# Substitutions in a Nanobody Facing a DUF5655 Domain-Containing Protein

The target is a DUF5655 domain-containing protein from Actinomycetota; the binder is a nanobody (VHH). Residues are numbered sequentially along each chain as shown.

Target sequence: MDRWTVEDALEDSRCGLAVHEAVLAALRTAGPVEVHPTRTQVAYRRRRAFAWLWWPGRWLRHPTADVVLTVSLGRVDDSPRWKEVVHPTRLHWVHHLEVSTAADVDAQVAAWLREAYDRAG

Starting nanobody sequence: EVQLVESGGGLVQPGGSLRLSCAASDYTFSDYGMGWYRQAPGKGREFVAAISLGGGTEYADSVKGRFTISRDNSKNTVYLQMNSLRAEDTAVYYCAALKSPFPYGAYWGQGTQVTVSS

The predicted pose of the binder on its target:
């Protein structure tokens, strides 16, 4: 069985580990969260994954952000901060947020993470 | 946009081998990670293998040890070497140019059929 770390998933990003810690801090008041790193991404889970952190430089030679935080909501959020919103399944809208620093995980992002967390329970 | 054409599919007996190729006609081939997915009749499209820009590879557990993904940027081509083929490997195989770890954002080829039957 392959074992991957958060560092493996976010290798070569400048701020990925700091953003990961900021996501955990934002979720601390929501409750327990499981962290499931793979080779390519860090998944944040309850009964299912509800958010992911990943390094776009693994796939794109010219990424526009250092890392991407992806949040699954049961609705479309209209914020202009989202790079892209995709509707892969009937019940889930996947929102991609470009992140340049840990400070980008602010109160608004924390609220989105808590909404996703509550829905994944 | 990226245009991808798969080839190398066919009919093969269990235990046999095939090598799939995926040629990209876009000059930006080297700007993407690449992958292979497959879809059996009546089933969803499932991950098979991926190769990142840095050359790191990932495989589905069901193919690990039997399949090898590789790429040749000078030929704008990604390969899937499939050994020890089994009936359950029967599917249409799709090449993908990847932008993320999620399949829904990829550019896809049209697919090549692999059939493993005695």
């Amino acid at each position: 069985m392959d074992r991957w770390t958060v560092e493996d998933a976010l290798e070569d990003s400048r701020c990925g580990l700091a953003v990961h810690e900021a996501v955990l801090a934002a979720l601390r008041t929501a409750g327990p969260v499981e962290v499931h790193p793979t080779r390519t991404q860090v998944a944040y889970r309850r009964r299912r994954a509800f958010a992911w952190l990943w390094w776009p430089g693994r796939w794109l030679r010219h990424p526009t952000a250092d890392v991407v935080l992806t949040v699954s909501l049961g609705r479309v959020d209209d914020s202009p901060r989202w790079k892209e919103v995709v509707h892969p399944t009937r019940l889930h809208w996947v929102h991609h947020l470009e992140v340049s620093t840990a400070a980008d995980v602010d109160a608004q992002v924390a609220a989105w993470l808590r909404e996703a967390y509550d829905r994944a329970g | 946009e990226v245009q991808l054409v798969e080839s190398g599919g066919g009919l093969v007996q269990p235990g046999g081998s095939l090598r799939l190729s995926c040629a990209a006609s876009d000059y930006t081939f080297s700007d993407y990670g690449m992958g292979w997915y497959r879809q059996a009749p009546g089933k969803g499209r499932e991950f098979v293998a991926a190769i990142s820009l840095g050359g790191g590879t990932e495989y589905a557990d069901s193919v690990k040890g039997r399949f090898t993904i590789s790429r040749d940027n000078s030929k704008n081509t990604v390969y899937l070497q499939m050994n020890s083929l089994r009936a359950e490997d029967t599917a249409v195989y799709y090449c993908a140019a990847l932008k993320s770890p999620f399949p829904y954002g990829a550019y896809w080829g049209q697919g090549t059929q692999v059939t493993v039957s005695s």

Every structure and every change in binding described here comes from computation, and none has been measured at the bench.

## Trial 1: L53I/F102V

If L53I/F102V is tested, it should come out behind the baseline, which here is the starting nanobody. In the baseline, binder L53 in CDR2 shares a backbone-backbone hydrogen bond with target R58 and packs against R58, W59, L60 and R61. Binder F102 in CDR3 sits against target W52, W54, T70 and H96. Neither new side chain can be placed reliably. F102V removes an aromatic ring from a largely aromatic site, which may contribute, but the pair alone does not separate the two effects. The baseline stays unchanged.

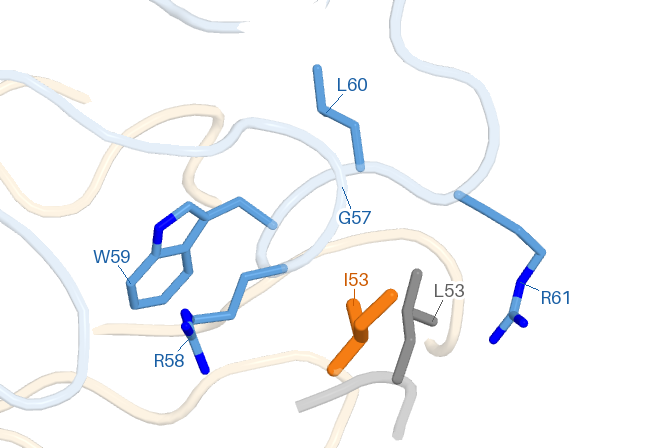
Close-up of L53I with target residues G57, R58, W59, L60 and R61; the old side chain is gray, the new one orange and the target's residues blue. Throughout, dashed lines are the polar contacts of just the one model drawn; the text goes by what most predictions agree on, which may be fewer bonds.

## Trial 2: G56S

Following G56S, this binder is predicted to bind the target as tightly as the baseline. Binder G56, in CDR2, makes only marginal contact with target R39. The serine adds a small polar side chain that grazes R39 and R58 without packing firmly on either. Such slight contact probably explains why little changes. The substitution is not carried forward.

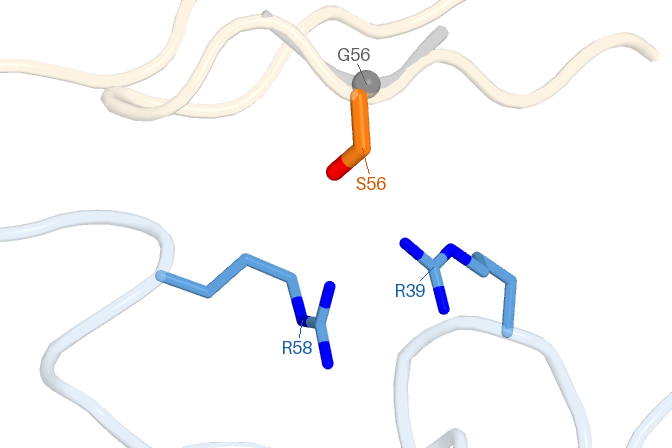
Close-up of G56S with target residues R39 and R58.

## Trial 3: L53I

Grafting L53I onto the baseline is predicted to improve its grip on the target. Binder I53 keeps the backbone-backbone hydrogen bond with target R58 and still packs on R58, W59 and L60, although the packing on R61 drops out. The side chain remains hydrophobic and similar in size, which fits the retained contacts, but these do not explain the gain itself. Since L53I is favorable alone, F102V is the likelier source of the loss in Trial 1. I53 joins the baseline.

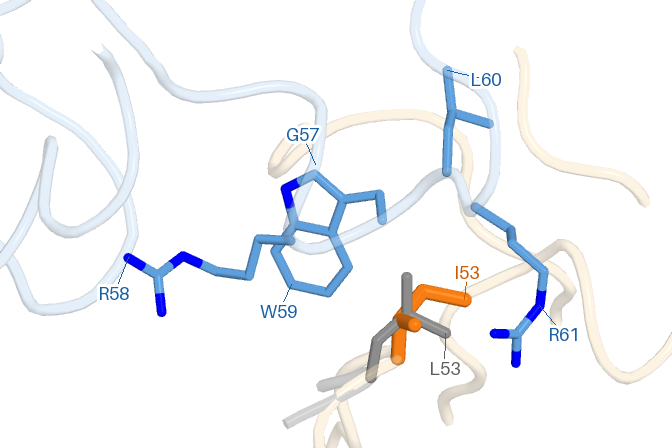
Close-up of L53I with target residues G57, R58, W59, L60 and R61.

## Trial 4: I53E

Assuming the binder acquires I53E, the complex with the target is expected to be far less stable. Binder I53 packs on target R58, W59 and L60 and hydrogen-bonds to R58 through the backbone of both residues. Glutamate's placement is uncertain, so its contacts cannot be read. The nearby arginines might seem to invite a negative charge, yet the prediction suggests that losing a hydrophobic side chain beside W59 and L60 costs more. I53 stays in the baseline.

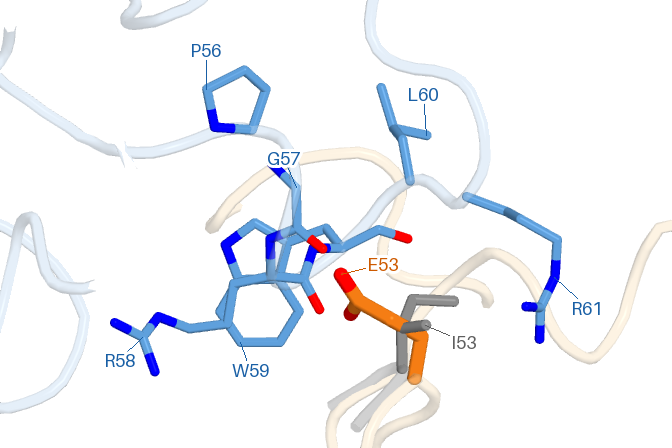
Close-up of I53E, laid onto the earlier design's pose, with target residues P56, G57, R58, W59, L60 and R61.

## Trial 5: Y32M

Should Y32M be made, recognition of the target is predicted to deteriorate. Binder Y32, in CDR1, packs on target L60. Methionine loses that contact and only brushes W59, while binder I53 picks up packing on target R61. Methionine is hydrophobic too, so the loss probably reflects the missing aromatic ring and its contact with L60, which the gain at R61 does not offset. Y32 is retained.

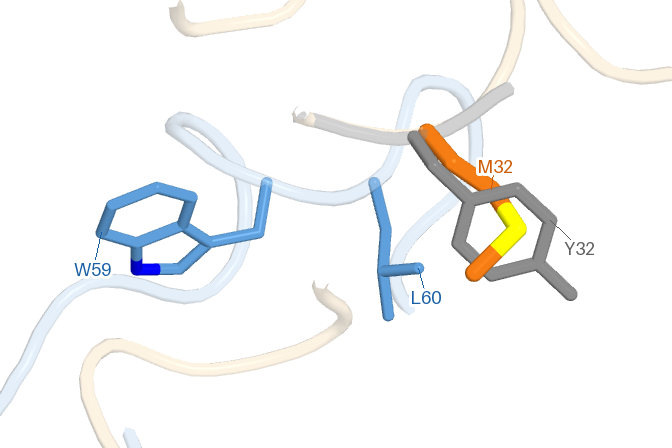
Close-up of Y32M with target residues W59 and L60.

## Trial 6: G33E/Y104V

If G33E/Y104V is tested, it should come out far behind the baseline, according to the model. Binder G33, in CDR1, forms a backbone-backbone hydrogen bond with target W59. Binder Y104, in CDR3, packs on target V86, P88, V94 and H96. The model settles on no dependable position for either replacement. G33E brings bulk and charge to a position that had no side chain, a plausible source of trouble, but Y104V also shrinks a broad contact, and the two costs cannot be divided. Both original residues stay.

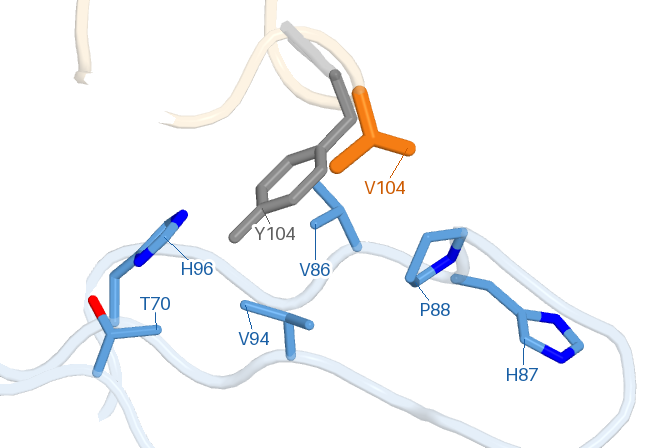
Close-up of Y104V with target residues T70, V86, H87, P88, V94 and H96.

## Trial 7: S100M/F102N

Following S100M/F102N, this binder is predicted to bind the target much less tightly. Both positions lie in CDR3. Binder S100 packs on target W54, and F102 now reaches Q41 as well as W52, W54, T70 and H96. The new contacts are unresolved. F102N puts a small polar group where an aromatic ring had packed against tryptophans, a likely liability, though S100M may also contribute. The baseline is unchanged.

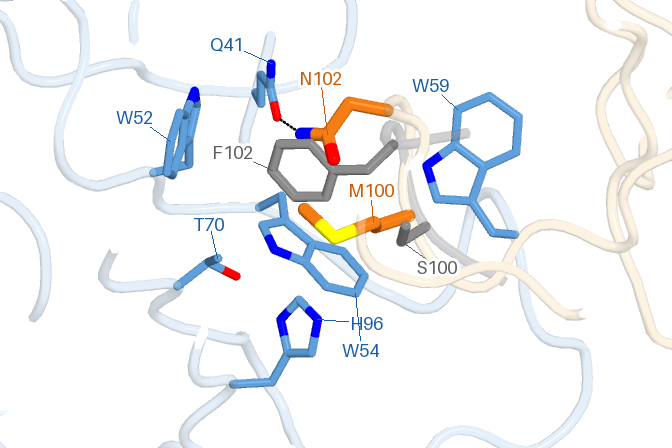
Close-up of F102N and S100M with target residues Q41, W52, W54, W59, T70 and H96.

## Trial 8: K99G/F102K

Grafting K99G/F102K onto the baseline is predicted to loosen its grip on the target severely. Binder K99, in CDR3, packs on target L60, a contact glycine has no side chain to make. At 102, lysine replaces the phenylalanine that packs on target Q41, W52, W54, T70 and H96. No reliable pose shows where the lysine goes. Swapping an aromatic ring for a flexible positive charge probably suits this pocket poorly, but the pair leaves each share of the loss open. K99 and F102 remain.

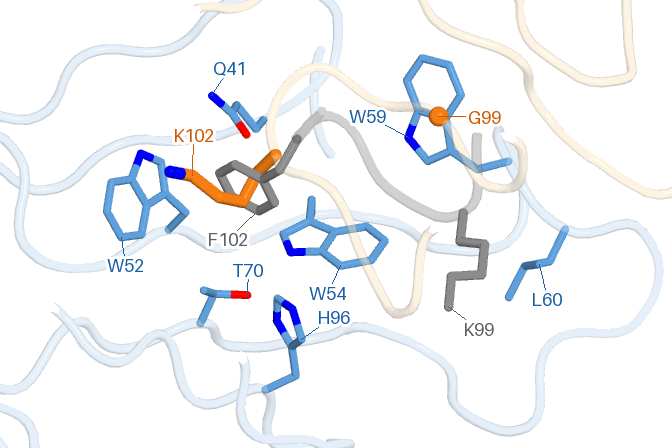
Close-up of F102K and K99G with target residues Q41, W52, W54, W59, L60, T70 and H96.

## Trial 9: F102A

Assuming the binder acquires F102A, the complex with the target is expected to be far less stable. This trial tests position 102 alone. Binder F102 packs on target Q41, W52, W54, T70 and H96; alanine keeps only a stub of that side chain, and its pose is not trustworthy. The large predicted loss suggests that the bulk of the ring is a main support of the interface. F102 stays.

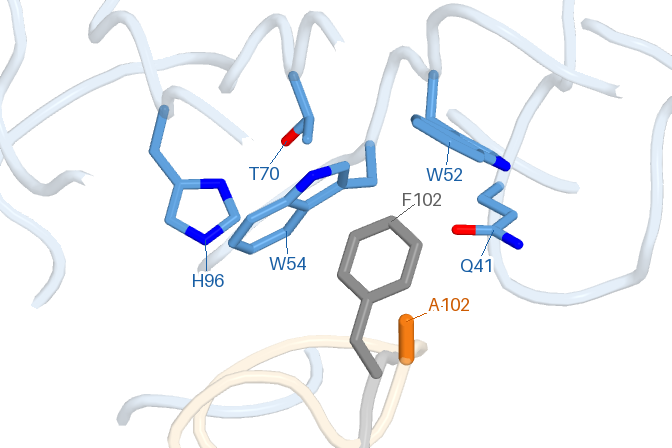
Close-up of F102A with target residues Q41, W52, W54, T70 and H96.

## Trial 10: G33M/F102L

Should G33M/F102L be made, recognition of the target is predicted to deteriorate. Binder G33 contributes its backbone-backbone hydrogen bond with target W59, and F102 its packing on Q41, W52, W54, T70 and H96. Neither methionine nor leucine has a well-defined place in the model. Leucine is hydrophobic but lacks the aromatic ring, and methionine adds a long side chain where there was none. Either could weaken the fit, and this pair cannot say which does. Neither is adopted.

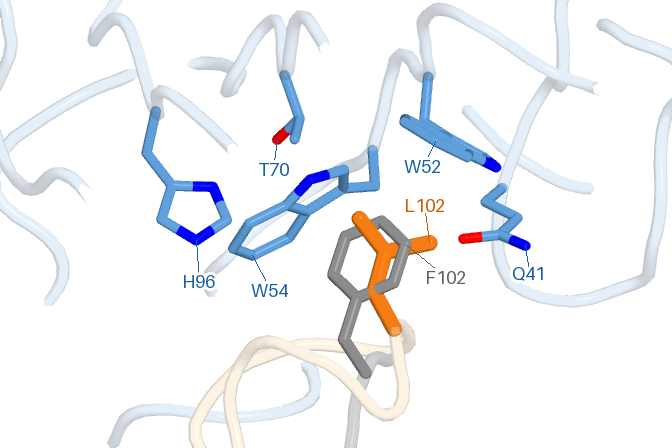
Close-up of F102L with target residues Q41, W52, W54, T70 and H96.

## Trial 11: I53Q/P101W

If I53Q/P101W is tested, it should come out far behind the baseline, as modelled. Binder I53 packs on target R58, W59 and L60, and binder P101, in CDR3, packs on Q41, W54 and W59. The arrangement of both new side chains remains unclear. Glutamine is polar where isoleucine was hydrophobic, while tryptophan is much larger than proline; either change may disturb the contacts around W59. The baseline keeps I53 and P101.

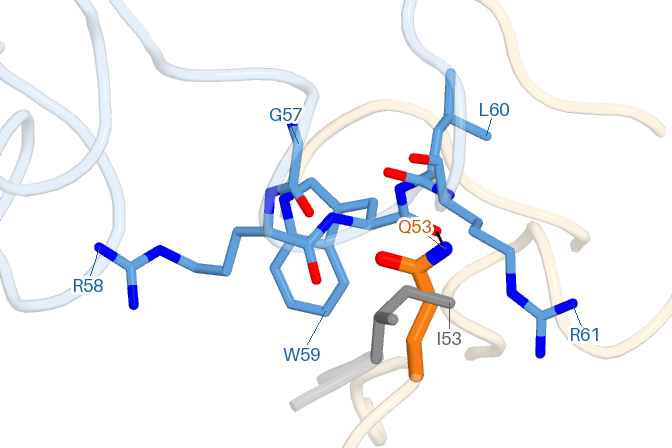
Close-up of I53Q with target residues G57, R58, W59, L60 and R61.

## Trial 12: S100N

Following S100N, this binder is predicted to bind the target less tightly. Binder S100 packs on target W54. Asparagine is also polar but larger, and the model cannot position it with confidence. Limited room beside W54 would be consistent with this result, though the missing contact information leaves that tentative. S100 is kept.

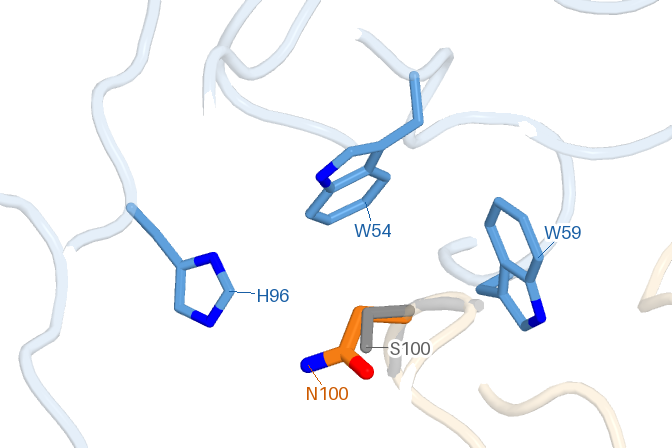
Close-up of S100N with target residues W54, W59 and H96.

## Trial 13: I53N/F102L

Grafting I53N/F102L onto the baseline is predicted to loosen its grip on the target severely. I53N replaces the hydrophobic side chain on target R58, W59 and L60 with a polar one. F102L removes the ring that packs on Q41, W52, W54, T70 and H96. The resulting contacts are undetermined. Together the substitutions probably weaken two hydrophobic contact areas at once, but their separate contributions are unknown. Neither is carried forward.

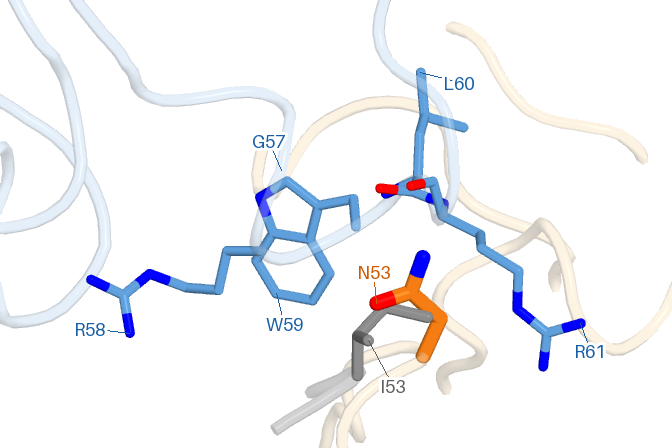
Close-up of I53N with target residues G57, R58, W59, L60 and R61.

## Trial 14: Y32S/K99R

Assuming the binder acquires Y32S/K99R, the complex with the target is expected to be far less stable. In the baseline, binder Y32 and K99 both pack on target L60. Serine is too small to replace the tyrosine ring, whereas arginine preserves the positive charge of lysine in a bulkier form. Their final positions are not resolved. Loss of the ring is a plausible contributor, but K99R cannot be cleared of blame. Both original residues remain.

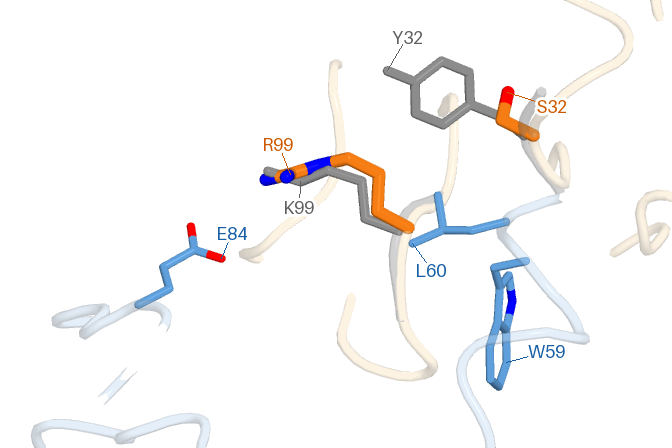
Close-up of K99R and Y32S with target residues W59, L60 and E84.

## Trial 15: S52Y/Y104E

Should S52Y/Y104E be made, recognition of the target is predicted to improve greatly. Binder S52, in CDR2, packs only on target R58; tyrosine extends this to T40, R58 and W59. At 104, glutamate keeps the packing on V86 and P88 but gives up V94 and H96. Binder I53 also gains R61, while F102 loses Q41. The larger aromatic side chain at 52 offers a plausible reason for the gain, but the role of Y104E is not isolated. Both substitutions enter the baseline.

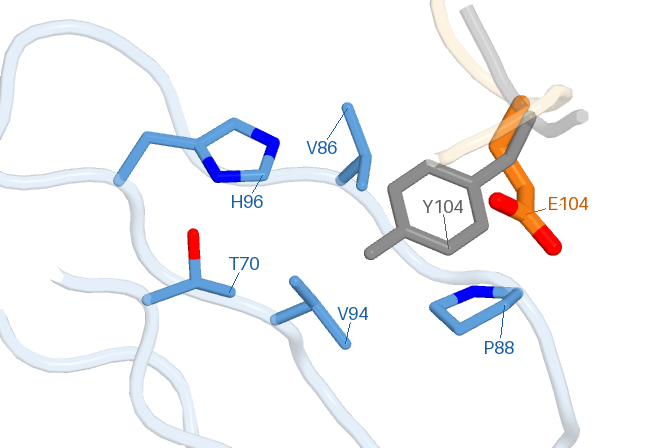
Close-up of Y104E with target residues T70, V86, P88, V94 and H96.

## Trial 16: G56L/L98S

If G56L/L98S is tested, it should come out behind the baseline, by the model's estimate. Leucine at binder position 56 turns a marginal contact with target R39 into packing. In CDR3, L98S does the reverse: leucine packs on target W59, and serine scarcely reaches it. The loss of hydrophobic contact at W59 may outweigh the gain at R39, though the pair does not prove this. Neither substitution is kept.

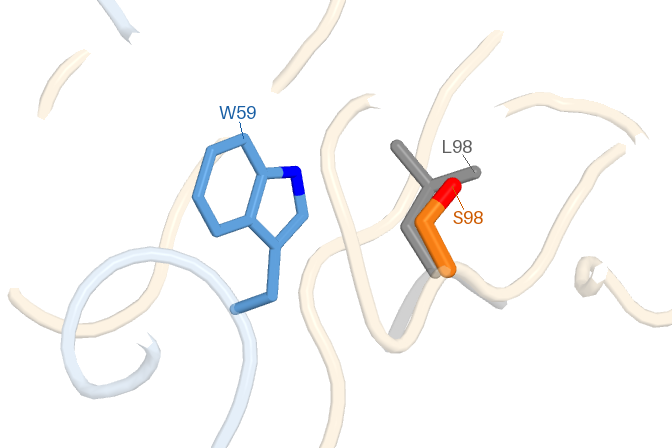
Close-up of L98S with target residue W59.

## Trial 17: G33A

Following G33A, this binder is predicted to bind the target more tightly. Binder A33 preserves the backbone-backbone hydrogen bond with target W59 and adds packing on the same residue. The small methyl group probably supplies extra hydrophobic contact without demanding much space. A33 joins the baseline.

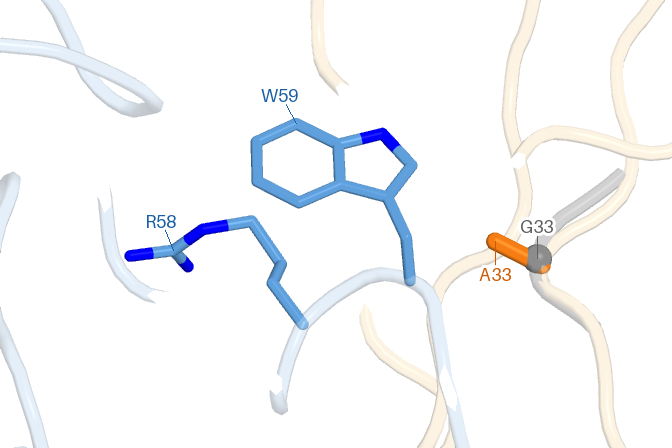
Close-up of G33A with target residues R58 and W59.

## Final design

The best design overall combines G33A, S52Y, L53I and Y104E, and is predicted to bind far better than the starting nanobody.

Final nanobody sequence: EVQLVESGGGLVQPGGSLRLSCAASDYTFSDYAMGWYRQAPGKGREFVAAIYIGGGTEYADSVKGRFTISRDNSKNTVYLQMNSLRAEDTAVYYCAALKSPFPEGAYWGQGTQVTVSS

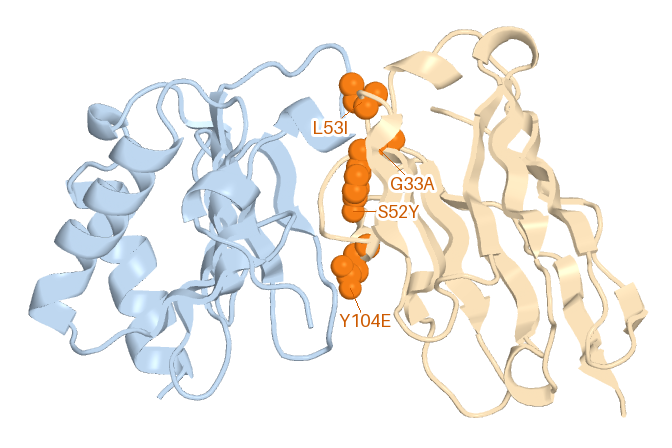
The whole final complex, with the target in pale blue, the binder in pale orange and the side chains that differ from the start as orange spheres.

## What this target wants from a binder

The predictions favor a binder that surrounds target W59 with hydrophobic and aromatic contacts. Position 53 wants a hydrophobic side chain, with isoleucine preferred to leucine. Glutamate is strongly disfavored there on its own, and glutamine and asparagine appear only in losing pairs. Position 33 favors alanine, small enough to add contact while keeping the backbone hydrogen bond; the larger glutamate and methionine fail in combinations. Tyrosine at 52 accompanies a large gain, but shares it with Y104E.

In CDR3, F102 is the clearest anchor, packing on target W52, W54, T70, V94 and H96 in the final model. Alanine alone is very costly, and no other replacement tried there succeeds, though each was paired. S100 is best left small, since asparagine alone is unfavorable. L98 and P101 both pack on W59 and are worth keeping, although their substitutions were never isolated. Position 104 tolerates glutamate alongside S52Y, but its own effect is unknown.

At the edge near target L60, Y32 should stay aromatic: methionine alone weakens predicted binding. K99 packs on L60 and forms a salt bridge with target E84 in the final model, which supports keeping it, though its replacements were tested only in pairs. D31, never varied, forms a salt bridge with target R61 and is also sensible to preserve. Position 56 matters little when glycine becomes serine. Above all, the predictions advise against polar or charged replacements at 53 and against giving up the ring at 102.